# Fitting an antibody to a Streptomyces lectin domain

Let's begin on the surface our binder covers, part of a ricin B lectin domain-containing protein from Streptomyces. A short strand runs into a loop of proline, glycine and alanine. Nearby strands offer two tryptophans, an aspartate and an asparagine.

Here is the target: MPQNLRAVPWALGIRDPVSGSTLQCAGLPGAQDTAAGKRINWDCNDEDGQPAGSGLGSPVRSDEKPWTVLFNPEGSSEVRRADVLTAWC

And here is our starting antibody Fv: VH: EVQLVQSGAEVKKPGESLKISCKGSGYEVLLSWIGWVRQMPGKGLEWMGIIHLLVSVKRYSPSFQGQVTISADKSITTAYLQWSSLKASDTAMYYCARINPSDIVDYWGQGTLVTVSS VL: DIVMTQTPLSSPVTLGQPASISCRSSQSLVDDDGNIYLSWLQQRPGQPPRLLIYDGSNRYSGVPDRFSGSGAGTDFTLKISRVEAEDVGVYYCMQLFKLPFTFGGGTKVEIK

Predicted structure:
Amino acid sequence: MPQNLRAVPWALGIRDPVSGSTLQCAGLPGAQDTAAGKRINWDCNDEDGQPAGSGLGSPVRSDEKPWTVLFNPEGSSEVRRADVLTAWC
Amino acid sequence: EVQLVQSGAEVKKPGESLKISCKGSGYEVLLSWIGWVRQMPGKGLEWMGIIHLLVSVKRYSPSFQGQVTISADKSITTAYLQWSSLKASDTAMYYCARINPSDIVDYWGQGTLVTVSS
Amino acid sequence: DIVMTQTPLSSPVTLGQPASISCRSSQSLVDDDGNIYLSWLQQRPGQPPRLLIYDGSNRYSGVPDRFSGSGAGTDFTLKISRVEAEDVGVYYCMQLFKLPFTFGGGTKVEIK
């Protein structure tokens, strides 16, 4: 089984498990700051284009389950795991 | 072929508004960042800010925050740079550039010369 | 903000002779995986910038092999092994390590 490190997503569609909102996240360029000990790799907006928070680290990938990513809601110290609905590679 | 095509040169007076454009084509425009770069006459290059066309998140360089508006229209793969009230000090060449997903600025627009004078 | 300092400001060079341009960053441009976030740009008179070198040392497609980049950490060098008339212009280093991205002040290469 080859390593699955080749296709790093450029953007994600995620669902916030608390609000149920669908969010779109852009992969930030460069090496970024951290939150809760994880790199901030993503800026996320809600469907109305308003800031909704940050995605942290890399998605946890799966062939059998939806991928997940850590999500830090805008204005909060909370971190929660969101389902990845779409990944653009 | 990858292209970034900017709107034409502008001659304006202080206090007028202006919106210039940068249209990307020939690649996955919505999955890349586009940045705006200012070059004042006889001076170096300055990043103004970046925008992701799909998600519309944006980041400004601190000296440009509140001075300009960066926006996008994803339906026509176009980024914009906009002033509500131009100053003579806004006279400069403005470039757009693509930041690809590998963090490489590999394509540049042809530039838009903005001249603001009485 | 990461400050990028270029030297010299001006580099008059005899045709066919080498040129060397230095760029120093106020902090490391290398991430934990060893990726280098330093590029070199060329701007010929009256033209937009164009990419020469990315990731510290990789020549971009179509760039002649007389251009080379080296360095790591905070110290980077662009070398032109034999300057040609078409190499006249201003050269910039640029970091893409942290937002806001920043340029060096530029080095003018000219024929003397």

Numbering is sequential along each chain, and binder residues are marked VH or VL. Every structure and binding effect here is computed; nothing has been measured.

At the outset, VH Trp33 lies along target Ala26 to Pro29, CDR-H2 reaches target Asp43 and Asn45, and CDR-H3 and CDR-L3 hydrogen-bond to the loop's backbone. Each round starts from the best design so far.

## Round 1: VH Ser56 to Gly

Predicted binding after VH Ser56 to Gly is stronger. Both residues only graze target Asn45, so contacts don't explain the gain; perhaps glycine lets CDR-H2 turn more comfortably. We keep it.

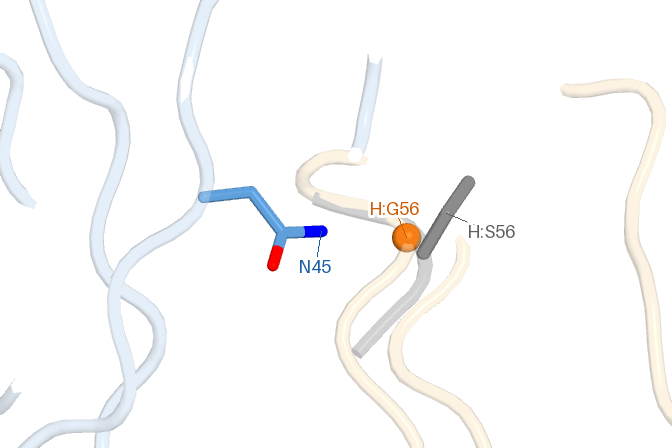
VH Ser56 to Gly beside target Asn45, with the old side chain gray, the new orange and the target blue. Dashes in these pictures mark polar contacts in a single prediction; only those that persist from model to model count as bonds in the text.

## Round 2: VH Ser102 to Asn

For VH Ser102 to Asn, the computed verdict is a roughly equivalent binder. This CDR-H3 serine brushes target Gln3 to Arg6, and asparagine brushes only Leu5. Little is at stake, and serine stays.

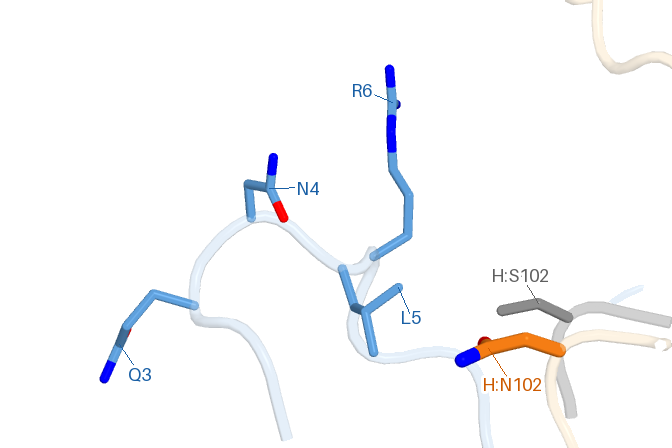
VH Ser102 to Asn near target Gln3 to Arg6.

## Round 3: VH Val55 to Gln, VL Leu96 to Ser

Next to the best design so far, VH Val55 to Gln with VL Leu96 to Ser is predicted to bind far worse. The valine rests on target Gln24 to Ala26, while the leucine skims target Gly30 and Ala31. The variant cannot be placed reliably, so we can't read its contacts or blame either mutation. We drop both.

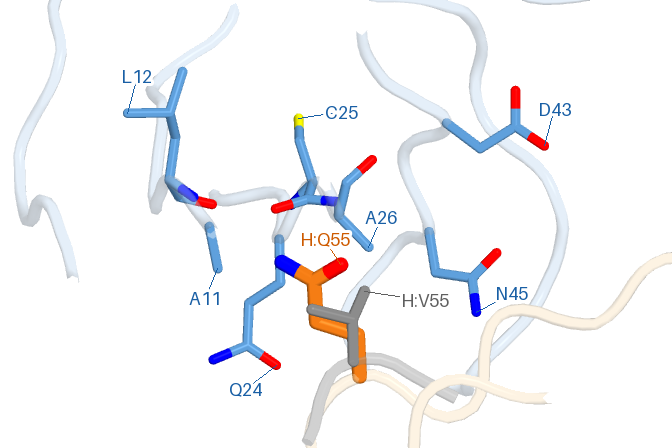
VH Val55 to Gln, overlaid on the earlier pose, near target Gln24 to Ala26.

## Round 4: VH Asp103 to Trp

For modelled binding, VH Asp103 to Trp is severely detrimental. Aspartate touches target Pro29 and hydrogen-bonds to the Gly30 backbone. Tryptophan covers target Leu5, Leu28 and Pro29 but loses that bond, and VL Tyr37 and Phe97 let go of target Ala31. Its bulk probably crowds the loop, and we keep aspartate.

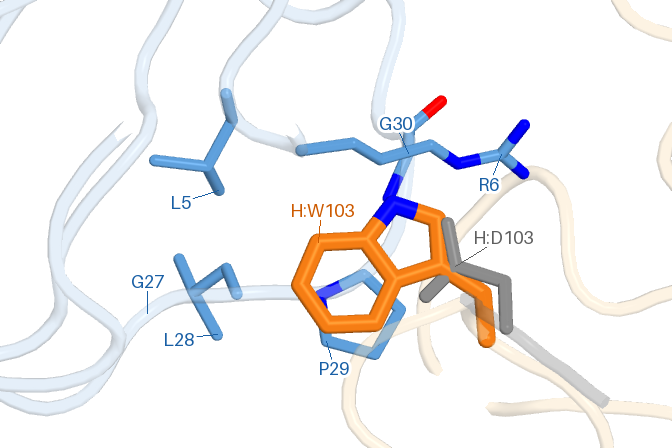
VH Asp103 to Trp with target Leu5, Leu28, Pro29 and Gly30.

## Round 5: VH Val57 to Ser, VL Phe101 to Ile

Expected binding after VH Val57 to Ser and VL Phe101 to Ile is about the same. Valine spans target Asp43 to Asn45; serine meets only Asp43 but hydrogen-bonds to it. Isoleucine loses the ring's contact with target Pro29. Gains and losses may cancel, and neither mutation is kept.

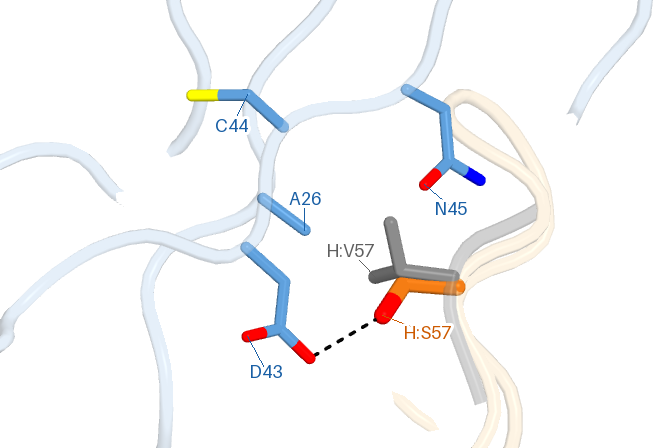
VH Val57 to Ser beside target Asp43 to Asn45.

## Round 6: VH Leu31 to Val, VH Val55 to Tyr

For VH Leu31 to Val with VH Val55 to Tyr, the predicted verdict is a comparable binder. The shortened VH residue 31 holds target Trp10 but loses Trp88. Tyrosine trades target Cys25 for Ala11 and preserves the backbone hydrogen bond to Asn45. We adopt neither.

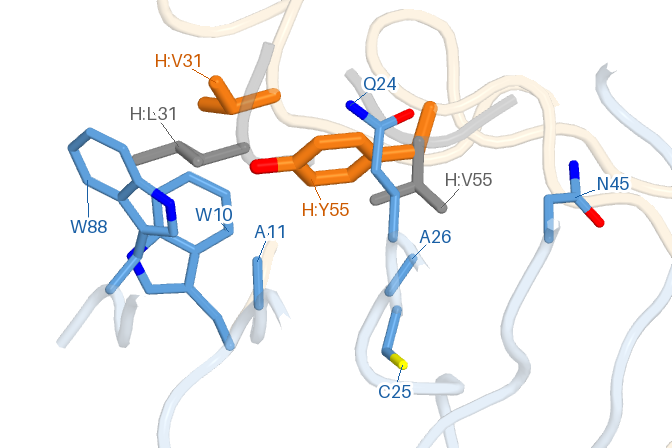
VH Leu31 to Val and Val55 to Tyr near target Trp10, Ala11, Gln24 and Trp88.

## Round 7: VH Asp103 to Ser

Next to the best design so far, VH Asp103 to Ser binds about equally well in the model. Serine gives up target Pro29, which VH Ile99 picks up, but retains the hydrogen bond to target Gly30. That bond may matter more than the charge. Aspartate stays.

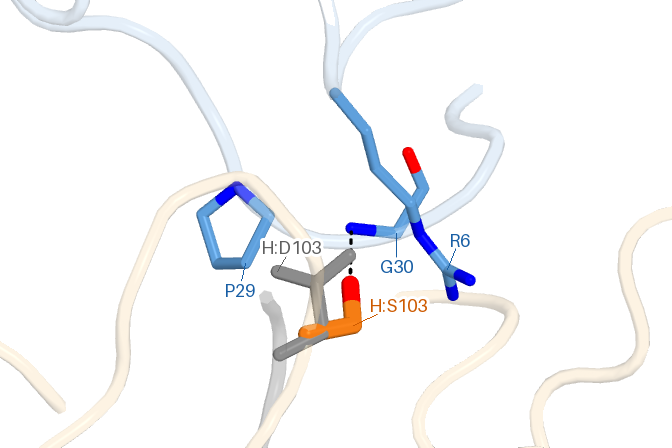
VH Asp103 to Ser with target Arg6, Pro29 and Gly30.

## Round 8: VH Ser102 to Gln, VL Lys98 to Asn

For predicted binding, VH Ser102 to Gln with VL Lys98 to Asn is essentially neutral. Glutamine finds no lasting partner, and asparagine replaces a salt bridge to target Asp33 with a faint touch on Gln32. The bridge seems dispensable, though we keep neither mutation.

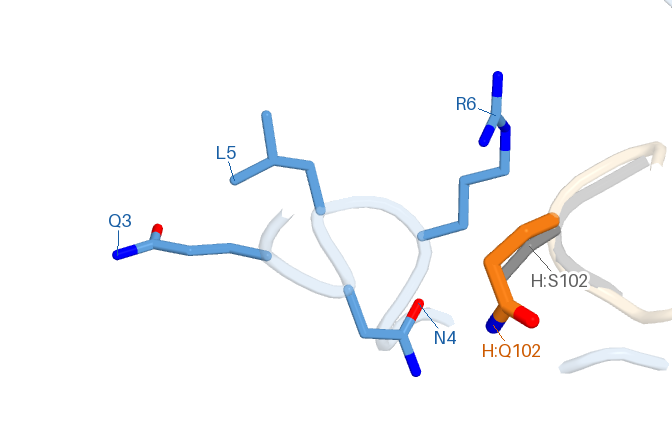
VH Ser102 to Gln near target Gln3 to Arg6.

## Round 9: VH Ser102 to Thr, VH Asp103 to Leu

Computed binding after VH Ser102 to Thr and VH Asp103 to Leu is weaker. Threonine gains packing and a backbone hydrogen bond at target Arg6. Leucine still touches target Pro29, but its hydrocarbon side chain cannot bond to Gly30, which also loses VL Tyr37. That looser hold may outweigh the gain. We discard the pair.

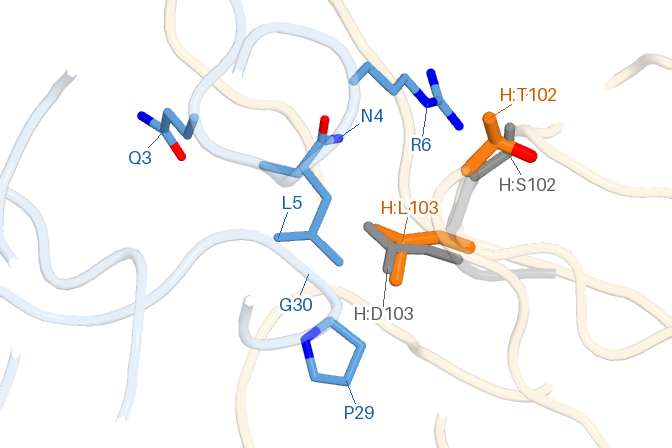
VH Ser102 to Thr and Asp103 to Leu with target Arg6, Pro29 and Gly30.

## Round 10: VL Phe97 to Leu

For VL Phe97 to Leu, the modelled verdict is a near-equivalent binder. Both residues press against target Ala31 and bond to it backbone to backbone, so the ring looks optional. Phenylalanine remains.

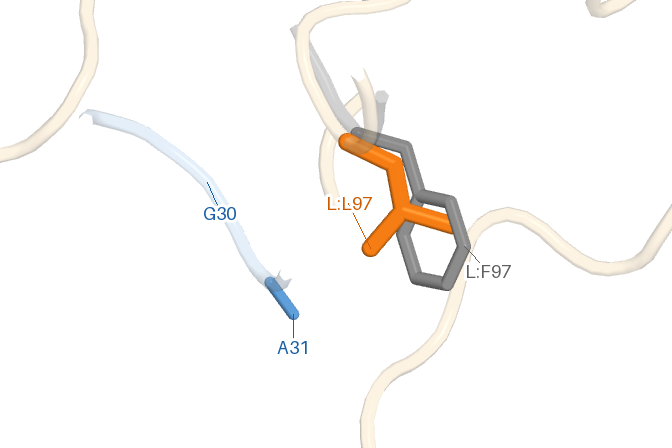
VL Phe97 to Leu beside target Gly30 and Ala31.

## Round 11: VH Val57 to Ile, VH Ser102 to Asn

Next to the best design so far, VH Val57 to Ile with VH Ser102 to Asn is expected to bind worse. Isoleucine still spans target Asp43 to Asn45 and asparagine makes no stable contact, but VH Val55 loses its backbone hydrogen bond to target Asn45. Since the asparagine alone is neutral, isoleucine's extra carbon may be nudging CDR-H2. Neither goes forward.

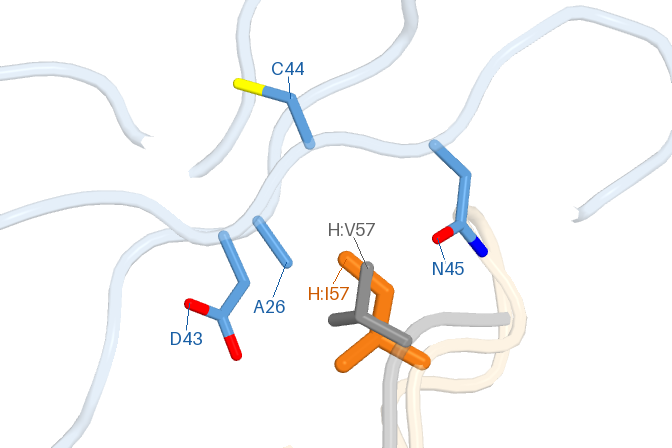
VH Val57 to Ile beside target Asp43 to Asn45.

## Round 12: VH Leu54 to Phe, VH Ser102 to Asn

For computed binding, VH Leu54 to Phe with VH Ser102 to Asn is beneficial. Leucine reaches only target Trp88; phenylalanine meets both Trp10 and Trp88. VH His52 joins it on Trp10, although VH Leu31 and Pro101 each lose a tryptophan contact. Asparagine now hydrogen-bonds to the backbone of target Asn4. Given round 2, aromatic packing is the likelier cause, possibly helped by that bond. We keep both.

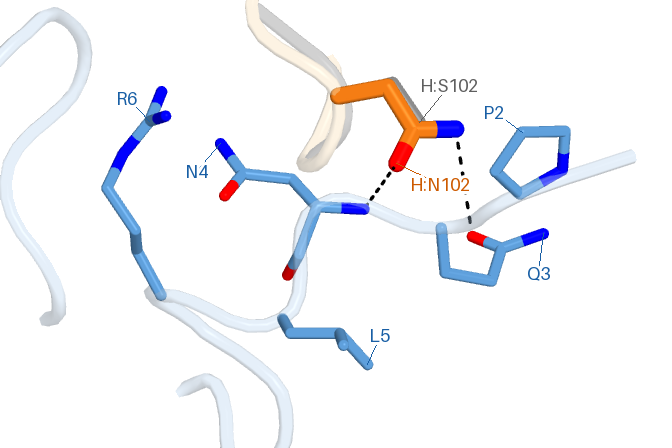
VH Ser102 to Asn near target Pro2 to Arg6.

## Round 13: VH Asp103 to Ser, VL Phe97 to Ile

Predicted binding after VH Asp103 to Ser and VL Phe97 to Ile is stronger. Serine loses target Pro29 and the salt bridge that aspartate now makes with Arg6, yet holds the Gly30 bond. Isoleucine keeps its backbone bond to target Ala31 and adds one to Gln32, while VL Lys98 gains contacts with both. CDR-L3 appears to fit more snugly, though we can't apportion the credit. Both go forward.

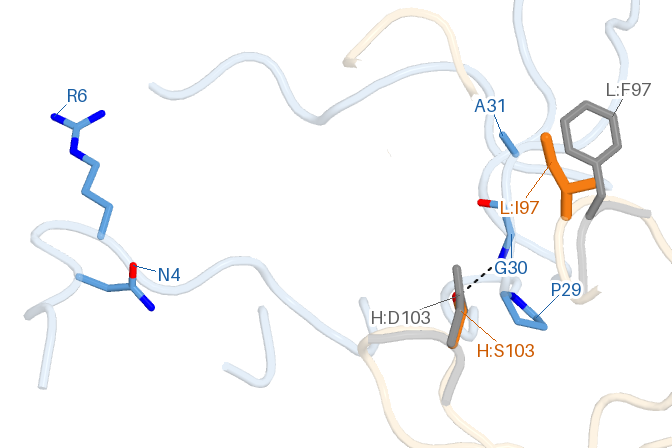
VH Asp103 to Ser and VL Phe97 to Ile with target Arg6 and Pro29 to Ala31.

## Round 14: VH Leu30 to Trp, VL Tyr37 to Asn

For VH Leu30 to Trp with VL Tyr37 to Asn, the computed verdict is an impaired binder. Tryptophan reaches target Trp88, but asparagine loses tyrosine's contact with target Gly30. The binder shifts, and VH His52 and Phe54 leave target Trp10. Either mutation could be responsible, and we drop both.

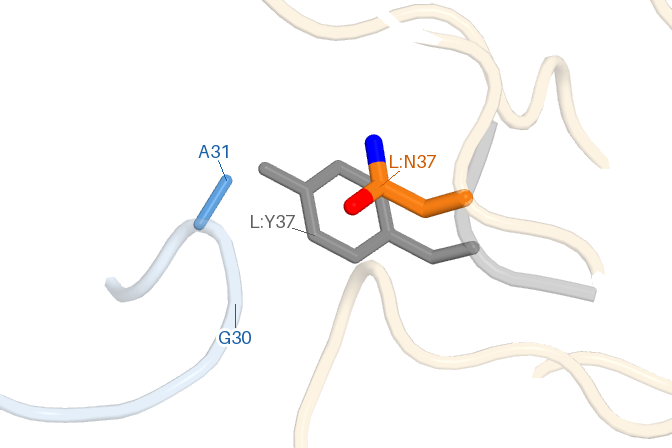
VL Tyr37 to Asn near target Gly30 and Ala31.

## Round 15: VH Trp33 to Leu

Next to the best design so far, VH Trp33 to Leu is predicted to bind worse. Tryptophan covers target Ala26 to Pro29 and hydrogen-bonds to the Gly27 backbone. Leucine touches only Pro29, presumably for want of a broad ring and a hydrogen-bond donor. Tryptophan stays.

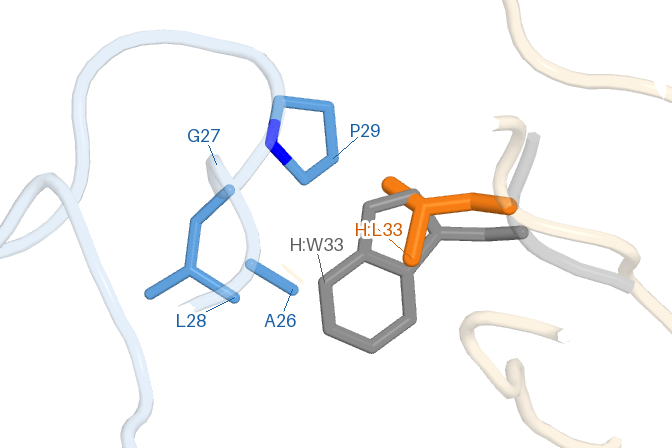
VH Trp33 to Leu against target Ala26 to Pro29.

## Round 16: VH Leu30 to Phe, VL Leu99 to Pro

For modelled binding, VH Leu30 to Phe with VL Leu99 to Pro is detrimental. The new phenylalanine finds no firm contact. Proline, which lacks a backbone NH, loses leucine's packing and backbone hydrogen bond at target Gln32. VH His52 and Phe54 again leave target Trp10. Both losses may contribute, and we keep neither mutation.

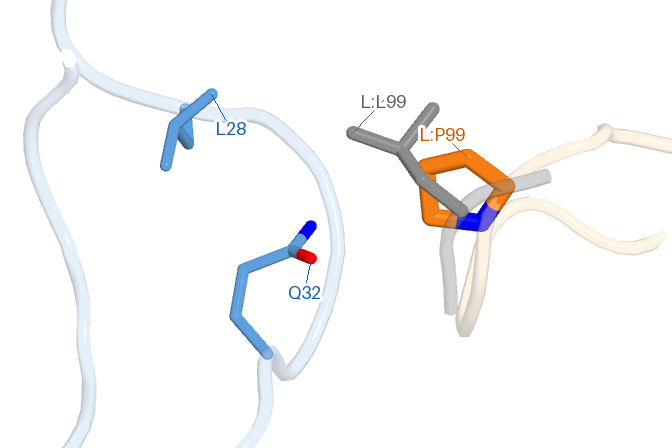
VL Leu99 to Pro with target Leu28 and Gln32.

## Round 17: VH Leu30 to Ala

Expected binding after VH Leu30 to Ala is weaker. Leucine merely grazes target Trp10 and alanine makes no lasting contact, so direct contacts explain little. But notice that VH His52 and Phe54 lose that tryptophan once more. The leucine may brace them, and we retain it.

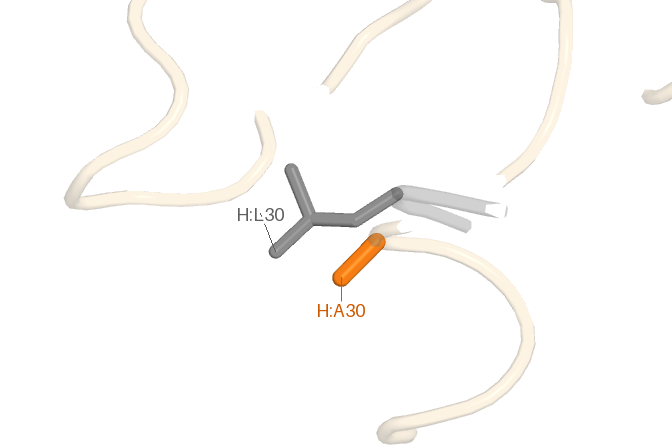
VH Leu30 to Ala, with no target residue close enough to draw.

## Round 18: VH Trp33 to Val, VH Val57 to Tyr

For VH Trp33 to Val with VH Val57 to Tyr, the predicted verdict is a greatly impaired binder. The new valine only skims target Gly27 and Pro29, and tyrosine abandons target Asp43 to Asn45 for Leu28. The binder moves, plausibly because two neighbouring supports go at once. We discard both.

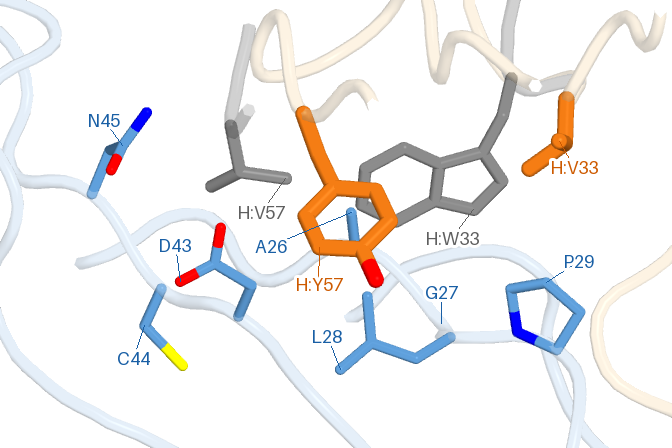
VH Trp33 to Val and Val57 to Tyr with target Ala26 to Pro29 and Asp43 to Asn45.

## What this target wants

Our overall best comes from round 13 and is predicted to bind far better than the start. It carries VH Leu54 to Phe, Ser56 to Gly, Ser102 to Asn and Asp103 to Ser, plus VL Phe97 to Ile.

Here is its sequence: VH: EVQLVQSGAEVKKPGESLKISCKGSGYEVLLSWIGWVRQMPGKGLEWMGIIHLFVGVKRYSPSFQGQVTISADKSITTAYLQWSSLKASDTAMYYCARINPNSIVDYWGQGTLVTVSS VL: DIVMTQTPLSSPVTLGQPASISCRSSQSLVDDDGNIYLSWLQQRPGQPPRLLIYDGSNRYSGVPDRFSGSGAGTDFTLKISRVEAEDVGVYYCMQLIKLPFTFGGGTKVEIK

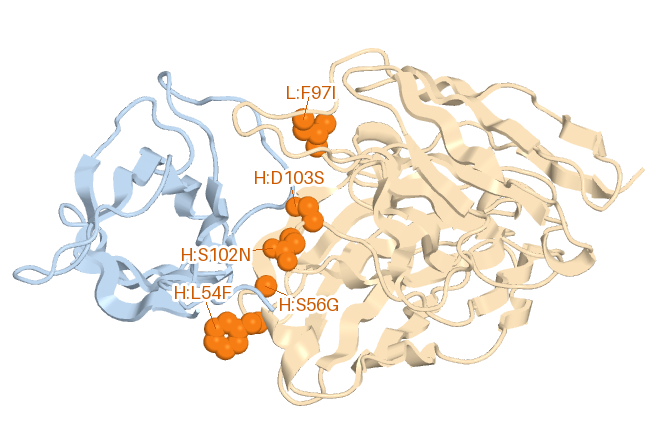
The final complex, with the target pale blue, the binder pale orange and the mutated side chains as orange spheres.

The predictions favor holding the target's backbone: VH Trp33 at target Gly27, a small polar VH residue 103 at Gly30, and the backbone of VL residues 97 and 99 at Ala31 and Gln32, with VL Tyr37 packed alongside. They also favor an aromatic VH residue 54 across target Trp10 and Trp88, apparently supported by VH Leu30, and a compact valine, glycine, valine at VH 55 to 57 against the strands.

They argue against shrinking VH Trp33, replacing VH Leu30 or putting hydrophobic bulk at VH 103. More tentatively, because the evidence comes from paired mutations, they discourage enlarging VH Val57 or placing proline at VL 99.